# Nanobody variants against a zinc-binding alcohol dehydrogenase

The binder, a nanobody, covers a largely nonpolar patch on a Terrabacteria zinc-binding alcohol dehydrogenase, formed by an exposed strand and neighbouring helices and loops.

Target: MAIFGQGVMGLAVTQLARLNGATVIAVDTMPRRLALVQELGAEYTLDANAFDAAQAIKALTNHRGADVSIEITGAYNALQSAVRAAAYNSRVVVAGFFQGDGRGVFLGEEFHHNRIQIIASQISGSAPRLAYRWDRLRLNQTIMQLQAQGRLKLTCLISHTFEAQQAAQALRLLDEHTADVVQVVLEF

Starting binder: QVQLVETGGGLVQAGGSLRLSCAASGSTFSIKLMGWFRQAPGKEREFVATIYRRGDLTYYADSVKGRFTISRDNGKNMVYLQMHSLKPEDTAIYYCAAQRGILTVEEEYYDYWGQGTQVTVSS

In silico complex, binder last:
Amino acid sequence: MAIFGQGVMGLAVTQLARLNGATVIAVDTMPRRLALVQELGAEYTLDANAFDAAQAIKALTNHRGADVSIEITGAYNALQSAVRAAAYNSRVVVAGFFQGDGRGVFLGEEFHHNRIQIIASQISGSAPRLAYRWDRLRLNQTIMQLQAQGRLKLTCLISHTFEAQQAAQALRLLDEHTADVVQVVLEF
Amino acid sequence: QVQLVETGGGLVQAGGSLRLSCAASGSTFSIKLMGWFRQAPGKEREFVATIYRRGDLTYYADSVKGRFTISRDNGKNMVYLQMHSLKPEDTAIYYCAAQRGILTVEEEYYDYWGQGTQVTVSS
Repeated sequence: MAIFGQGVMGLAVTQLARLNGATVIAVDTMPRRLALVQELGAEYTLDANAFDAAQAIKALTNHRGADVSIEITGAYNALQSAVRAAAYNSRVVVAGFFQGDGRGVFLGEEFHHNRIQIIASQISGSAPRLAYRWDRLRLNQTIMQLQAQGRLKLTCLISHTFEAQQAAQALRLLDEHTADVVQVVLEF
Repeated sequence: QVQLVETGGGLVQAGGSLRLSCAASGSTFSIKLMGWFRQAPGKEREFVATIYRRGDLTYYADSVKGRFTISRDNGKNMVYLQMHSLKPEDTAIYYCAAQRGILTVEEEYYDYWGQGTQVTVSS
């Protein structure tokens, strides 16, 4: 499984994928996030600024590609890489939110030739195919149980904590030092 | 606790060839990437090439593509840098480096470093 984007959501998805028995190839451009996701169980971590992520994923999978690609960044160039990285007749699950035009996504290449599926993963509730067993209450209870059991680690994702009175400093950190940030928390 | 030892440095004329070797010893099982960096006099250390443990993923700096080839000997924990068509600007101390799992060119994520071997390319 290839997971594009190692912000808070990607770091959580990586842990959940490992709990489901997936081998995770984690992709990001920020080395601090790659170091953290390695500690959280990613088998491989890729700096997409250093490597063509799709070529690297294909090499790591004996040229087959990822059985599932998960795109979380909301960047169209990462979506294009996720499509290029996927195995024949495999799916790209889009959990990221995209703004603007879909520039840099080439549907006449690997998407077409490899019969790739692009599937939206919307935040609201369970997927319709799973709704007969899973609702929001069950999902929330399961996540809380995994955290209570120490099987899902969320507190280590907090990179910075500020007093609520220091909100301007927190926003300046997010704006000026993005590479050092995973999750900022304000305490009231 | 990994030790890296480089060999094969020396003086060569422009257009010549050298082969650098890196032997890894100690607790090497956890190493997933090995590679080469270089530092010319008065410059920052720069990435040259890297190879994944399985030998099927390689990456090169643009300045050496087509001239340098990185390879490894499976089971001996040896990595080689074959250098062809050497130029005076290739003059540097060449360092072997290793890391446990981040496929990156950023030197701060390489956990283990050799002492370096001098390569001097005369015009």

Numbering is sequential along each chain, not by an antibody scheme. The binder's CDR3 pairs with the target strand Y44–D47 and meets the helix spanning P31–Q38, while CDR2 lies against target A50, F51, A59 and L60.

All structures and binding outcomes are computed predictions, not measurements. Each mutant is made from and compared with the reference, the best design so far. Changes are always in the binder.

## 1. Positions 52, 57, 102 and 109

The changes are Y to G at position 52, L to I at 57, I to V at 102 and Y to K at 109. The old residues touch target Y44 and L60; A59; L34 and A35; and P31 and R32, respectively.

Together, they loosen predicted binding, and no reliable pose emerges. Losing aromatic packing may contribute, but no change is isolated.

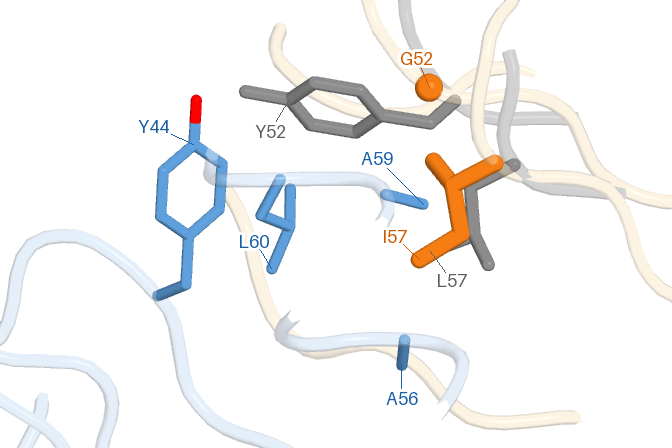
L to I at 57 and Y to G at 52 near target Y44, A59 and L60, with old side chains gray, new ones orange and target residues blue. Dashes in these pictures mark polar contacts in a single prediction; the description keeps to bonds found in a majority of the models.

## 2. Positions 102 and 103

This mutant combines I to W at position 102 with L to F at 103, both in CDR3. The isoleucine touches target L34 and A35; the leucine packs against L46 and F51 and forms backbone hydrogen bonds with T45 and D47.

Modelled engagement wanes, and the binder's placement becomes uncertain. The larger rings may crowd the strand pairing.

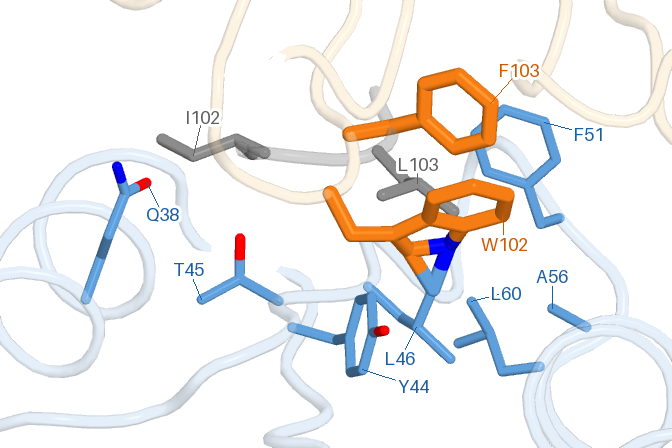
I to W at 102 and L to F at 103 near target Q38, T45, L46 and F51.

## 3. Position 102

I to Y at position 102 alone replaces the side chain facing target L34 and A35.

Predicted affinity falls, again without a dependable pose. The space beside this helix probably cannot accommodate an aromatic ring.

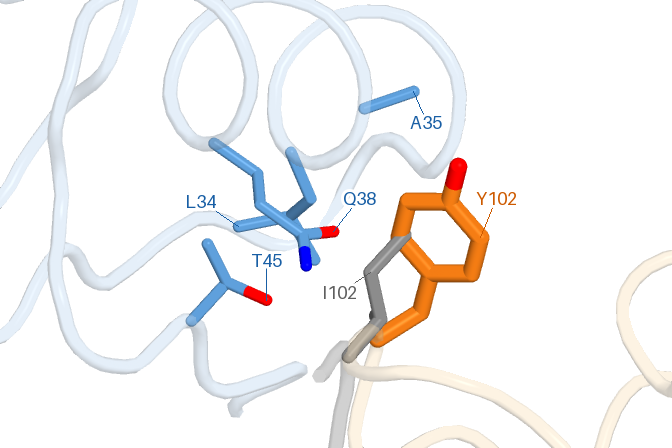
I to Y at 102 near target L34, A35 and Q38.

## 4. Position 103

L to M at position 103 alters the strand-pairing residue that rests on target L46 and F51.

The change seems to enhance predicted affinity and enters the reference. Methionine keeps the backbone pairing and touches target L46 and L60. Binder L33 and L57 now reach F51, although binder G101 loses its hydrogen bond to target T45. A flexible, unbranched side chain may let this nonpolar cluster settle more closely.

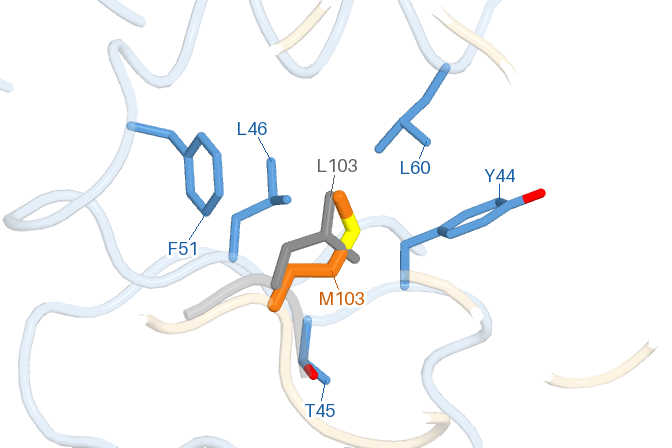
L to M at 103 near target L46, F51 and L60.

## 5. Position 102

I to V at position 102 shortens the side chain against target L34 and A35.

Introduced into the reference, it tightens predicted binding and is kept. Valine touches the same residues, so contacts do not explain the gain; a smaller group may simply fit better beside M103.

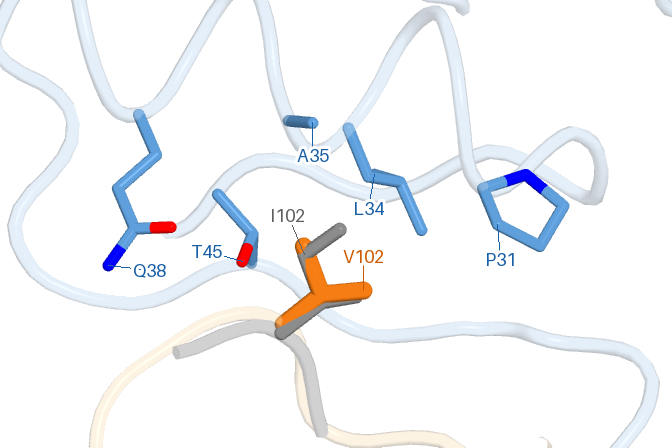
I to V at 102 near target L34 and A35.

## 6. Position 103

M to L at position 103 restores the original residue where methionine meets target L46 and L60.

Computed engagement drops sharply. Backbone pairing survives and leucine trades L60 for F51, but binder L33 and T50 stop packing on F51, as does binder K32 on target Y44. Methionine appears to support packing well beyond its own contacts.

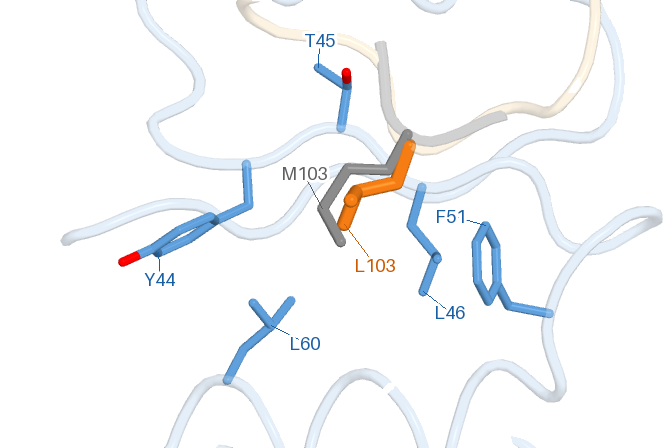
M to L at 103 near target L46, F51 and L60.

## 7. Position 32

K to R at position 32 alters a CDR1 residue that packs on target Y44 and hydrogen-bonds to the E43 backbone.

Predicted affinity stays about where it was, and the reference stands. Arginine keeps these contacts and adds a salt bridge to E43, while the binder's V102 backbone gains a hydrogen bond to target Q38. The cost of shedding water may offset these polar gains.

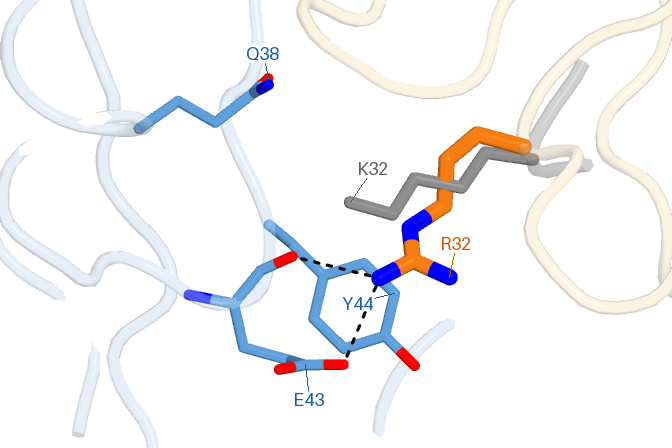
K to R at 32 near target E43 and Y44.

## 8. Position 53

R to W at position 53 replaces a CDR2 residue without persistent target contact.

This seems to leave modelled affinity intact and is not retained. Tryptophan also makes no lasting contact, which likely explains the indifference.

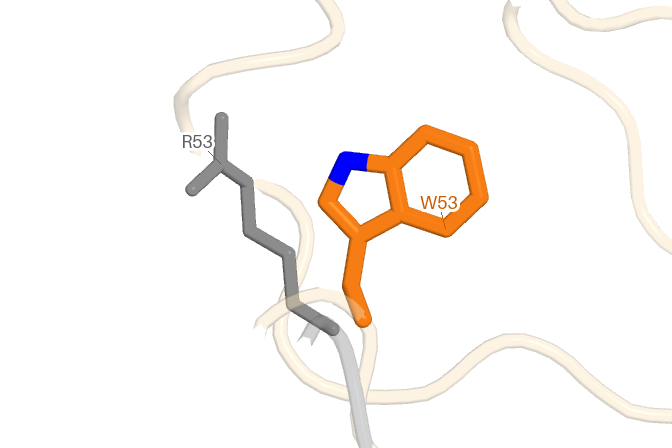
R to W at 53, with no target residue near enough to show.

## 9. Position 30

S to T at position 30 adds a methyl group to a CDR1 residue lying off the interface.

The change roughly preserves predicted binding and is not kept. Threonine likewise stays clear of the target.

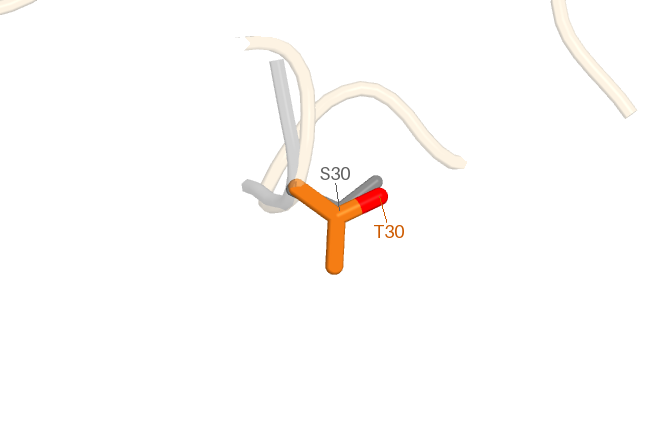
S to T at 30, with no target residue in range.

## 10. Positions 32, 34, 54 and 99

The changes are K to R at position 32, M to V at 34, R to G at 54 and Q to L at 99. Of the old residues, only the lysine consistently touches the target, at E43 and Y44.

Predicted engagement intensifies, and all four enter the reference. The salt bridge to target E43 and hydrogen bond to Q38 reappear, while the other new residues make no stable contact. Since arginine alone was neutral, the others may help indirectly, perhaps by shaping the loops, but their contributions cannot be separated.

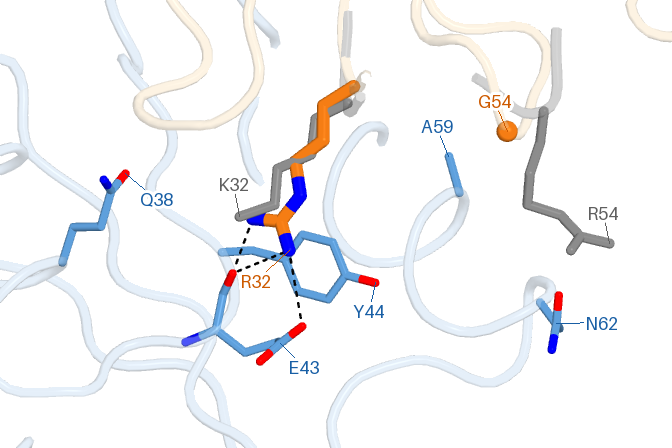
K to R at 32 and R to G at 54 near target E43, Y44 and A59.

## 11. Positions 33, 52, 59 and 102

This mutant carries L to K at position 33, Y to F at 52, Y to D at 59 and V to G at 102. The old residues contact target F51; L60; A50 and F51; and L34, A35 and Q38, respectively.

Computed affinity falls steeply, leaving no trustworthy pose. Charges beside target F51 and loss of the valine side chain are plausible, unseparated causes.

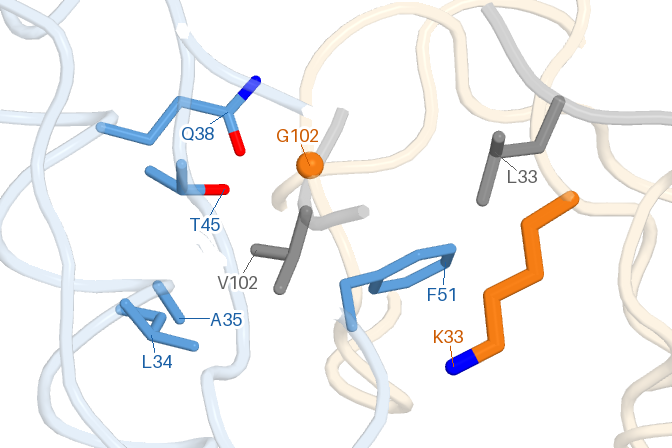
L to K at 33 and V to G at 102 near target L34, A35 and F51.

## 12. Position 30

S to T at position 30 is tested on the updated reference, where serine still lacks steady target contact.

Predicted affinity seems essentially unaffected, and serine stays. Threonine again remains outside the interface.

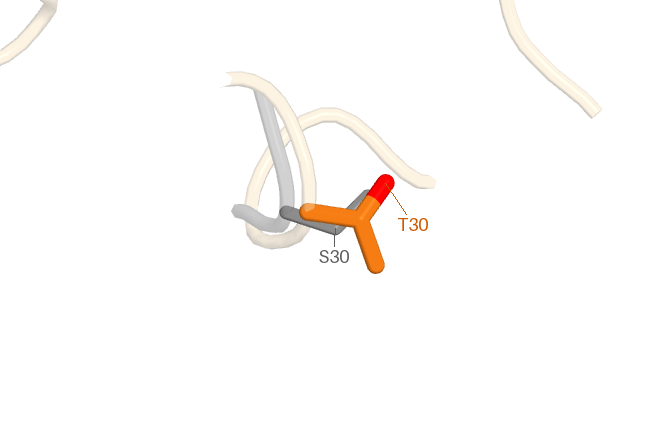
S to T at 30, too far from the target for any of its residues to appear.

## 13. Positions 52 and 59

Y to F at position 52 accompanies Y to V at 59. The first tyrosine touches target L60, the second A50 and F51.

The pair tightens modelled binding and joins the reference. Phenylalanine reaches target Y44 as well as L60, valine keeps only F51, and binder M103 gains F51. Less polar side chains may suit this hydrophobic patch, though neither change is tested alone.

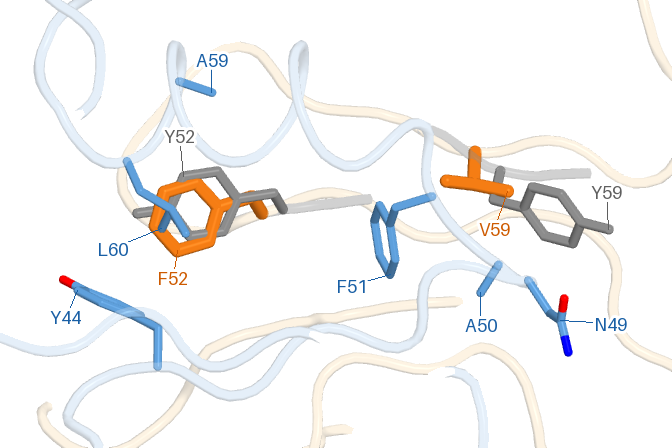
Y to F at 52 and Y to V at 59 near target Y44, A50, F51 and L60.

## 14. Position 52

F to W at position 52 enlarges the ring lying against target Y44 and L60.

Predicted engagement persists largely unchanged, so phenylalanine stays. Tryptophan keeps L60 and exchanges Y44 for A59, apparently an even trade.

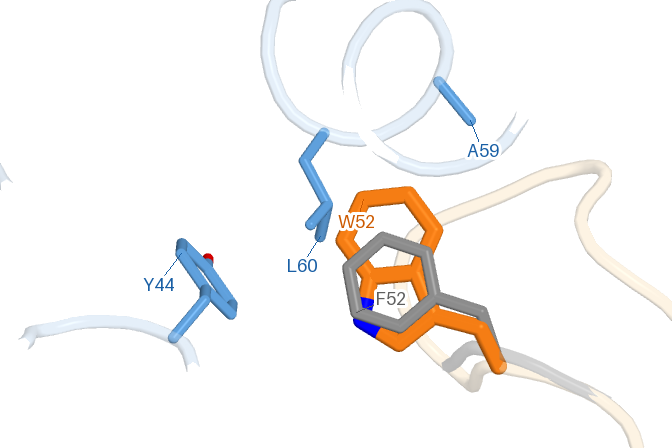
F to W at 52 near target Y44, A59 and L60.

## 15. Positions 52, 57, 104 and 109

The changes are F to G at position 52, L to H at 57, T to H at 104 and Y to F at 109. The old residues contact target Y44 and L60; F51 and A56; D47, through a hydrogen bond; and P31, respectively.

Predicted affinity falls greatly, and the complex cannot be placed with confidence. Lost CDR2 packing and disruption at target D47 could both contribute.

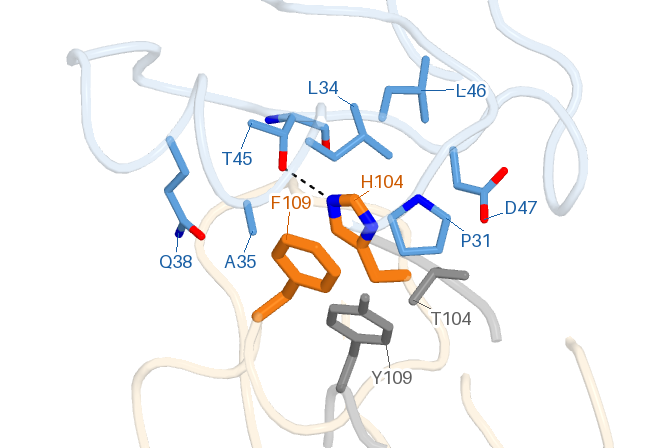
T to H at 104 and Y to F at 109 near target P31 and D47.

## What the target favors

The best design is mutant 13, with a confidently modelled interface and far better predicted binding than the start.

Final binder: QVQLVETGGGLVQAGGSLRLSCAASGSTFSIRLVGWFRQAPGKEREFVATIFRGGDLTVYADSVKGRFTISRDNGKNMVYLQMHSLKPEDTAIYYCAALRGVMTVEEEYYDYWGQGTQVTVSS

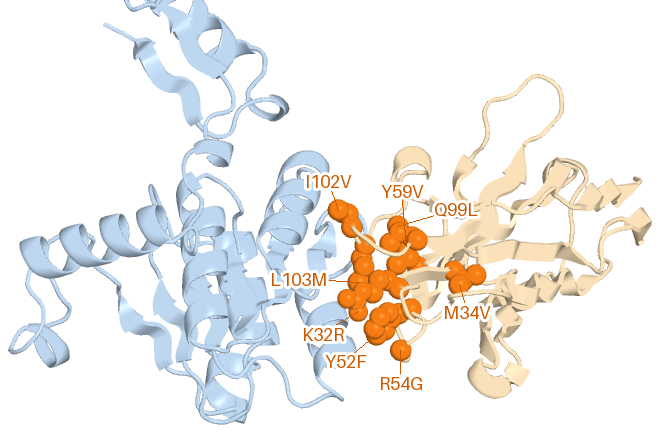
The final complex, with the target pale blue, the binder pale orange and side chains that differ from the start as orange spheres.

The predictions favor CDR3 paired with target T45 and D47, with flexible methionine at binder position 103 and compact valine at 102 against target L34 and A35. They also favor nonpolar binder residues at 33, 57 and 59 around target F51, and an aromatic ring at 52 against target L60.

At the edges, binder R32 pairs with target E43, though without benefit alone, and binder T104 and Y109 meet target D47 and P31. Binder E106 remains near the like-charged target D47, a possible repulsion left untested.

The predictions disfavor aromatic bulk at 102 and leucine at 103. Glycine at 52 or 102 and charges beside target F51 also look risky, although they appear only in combined mutants.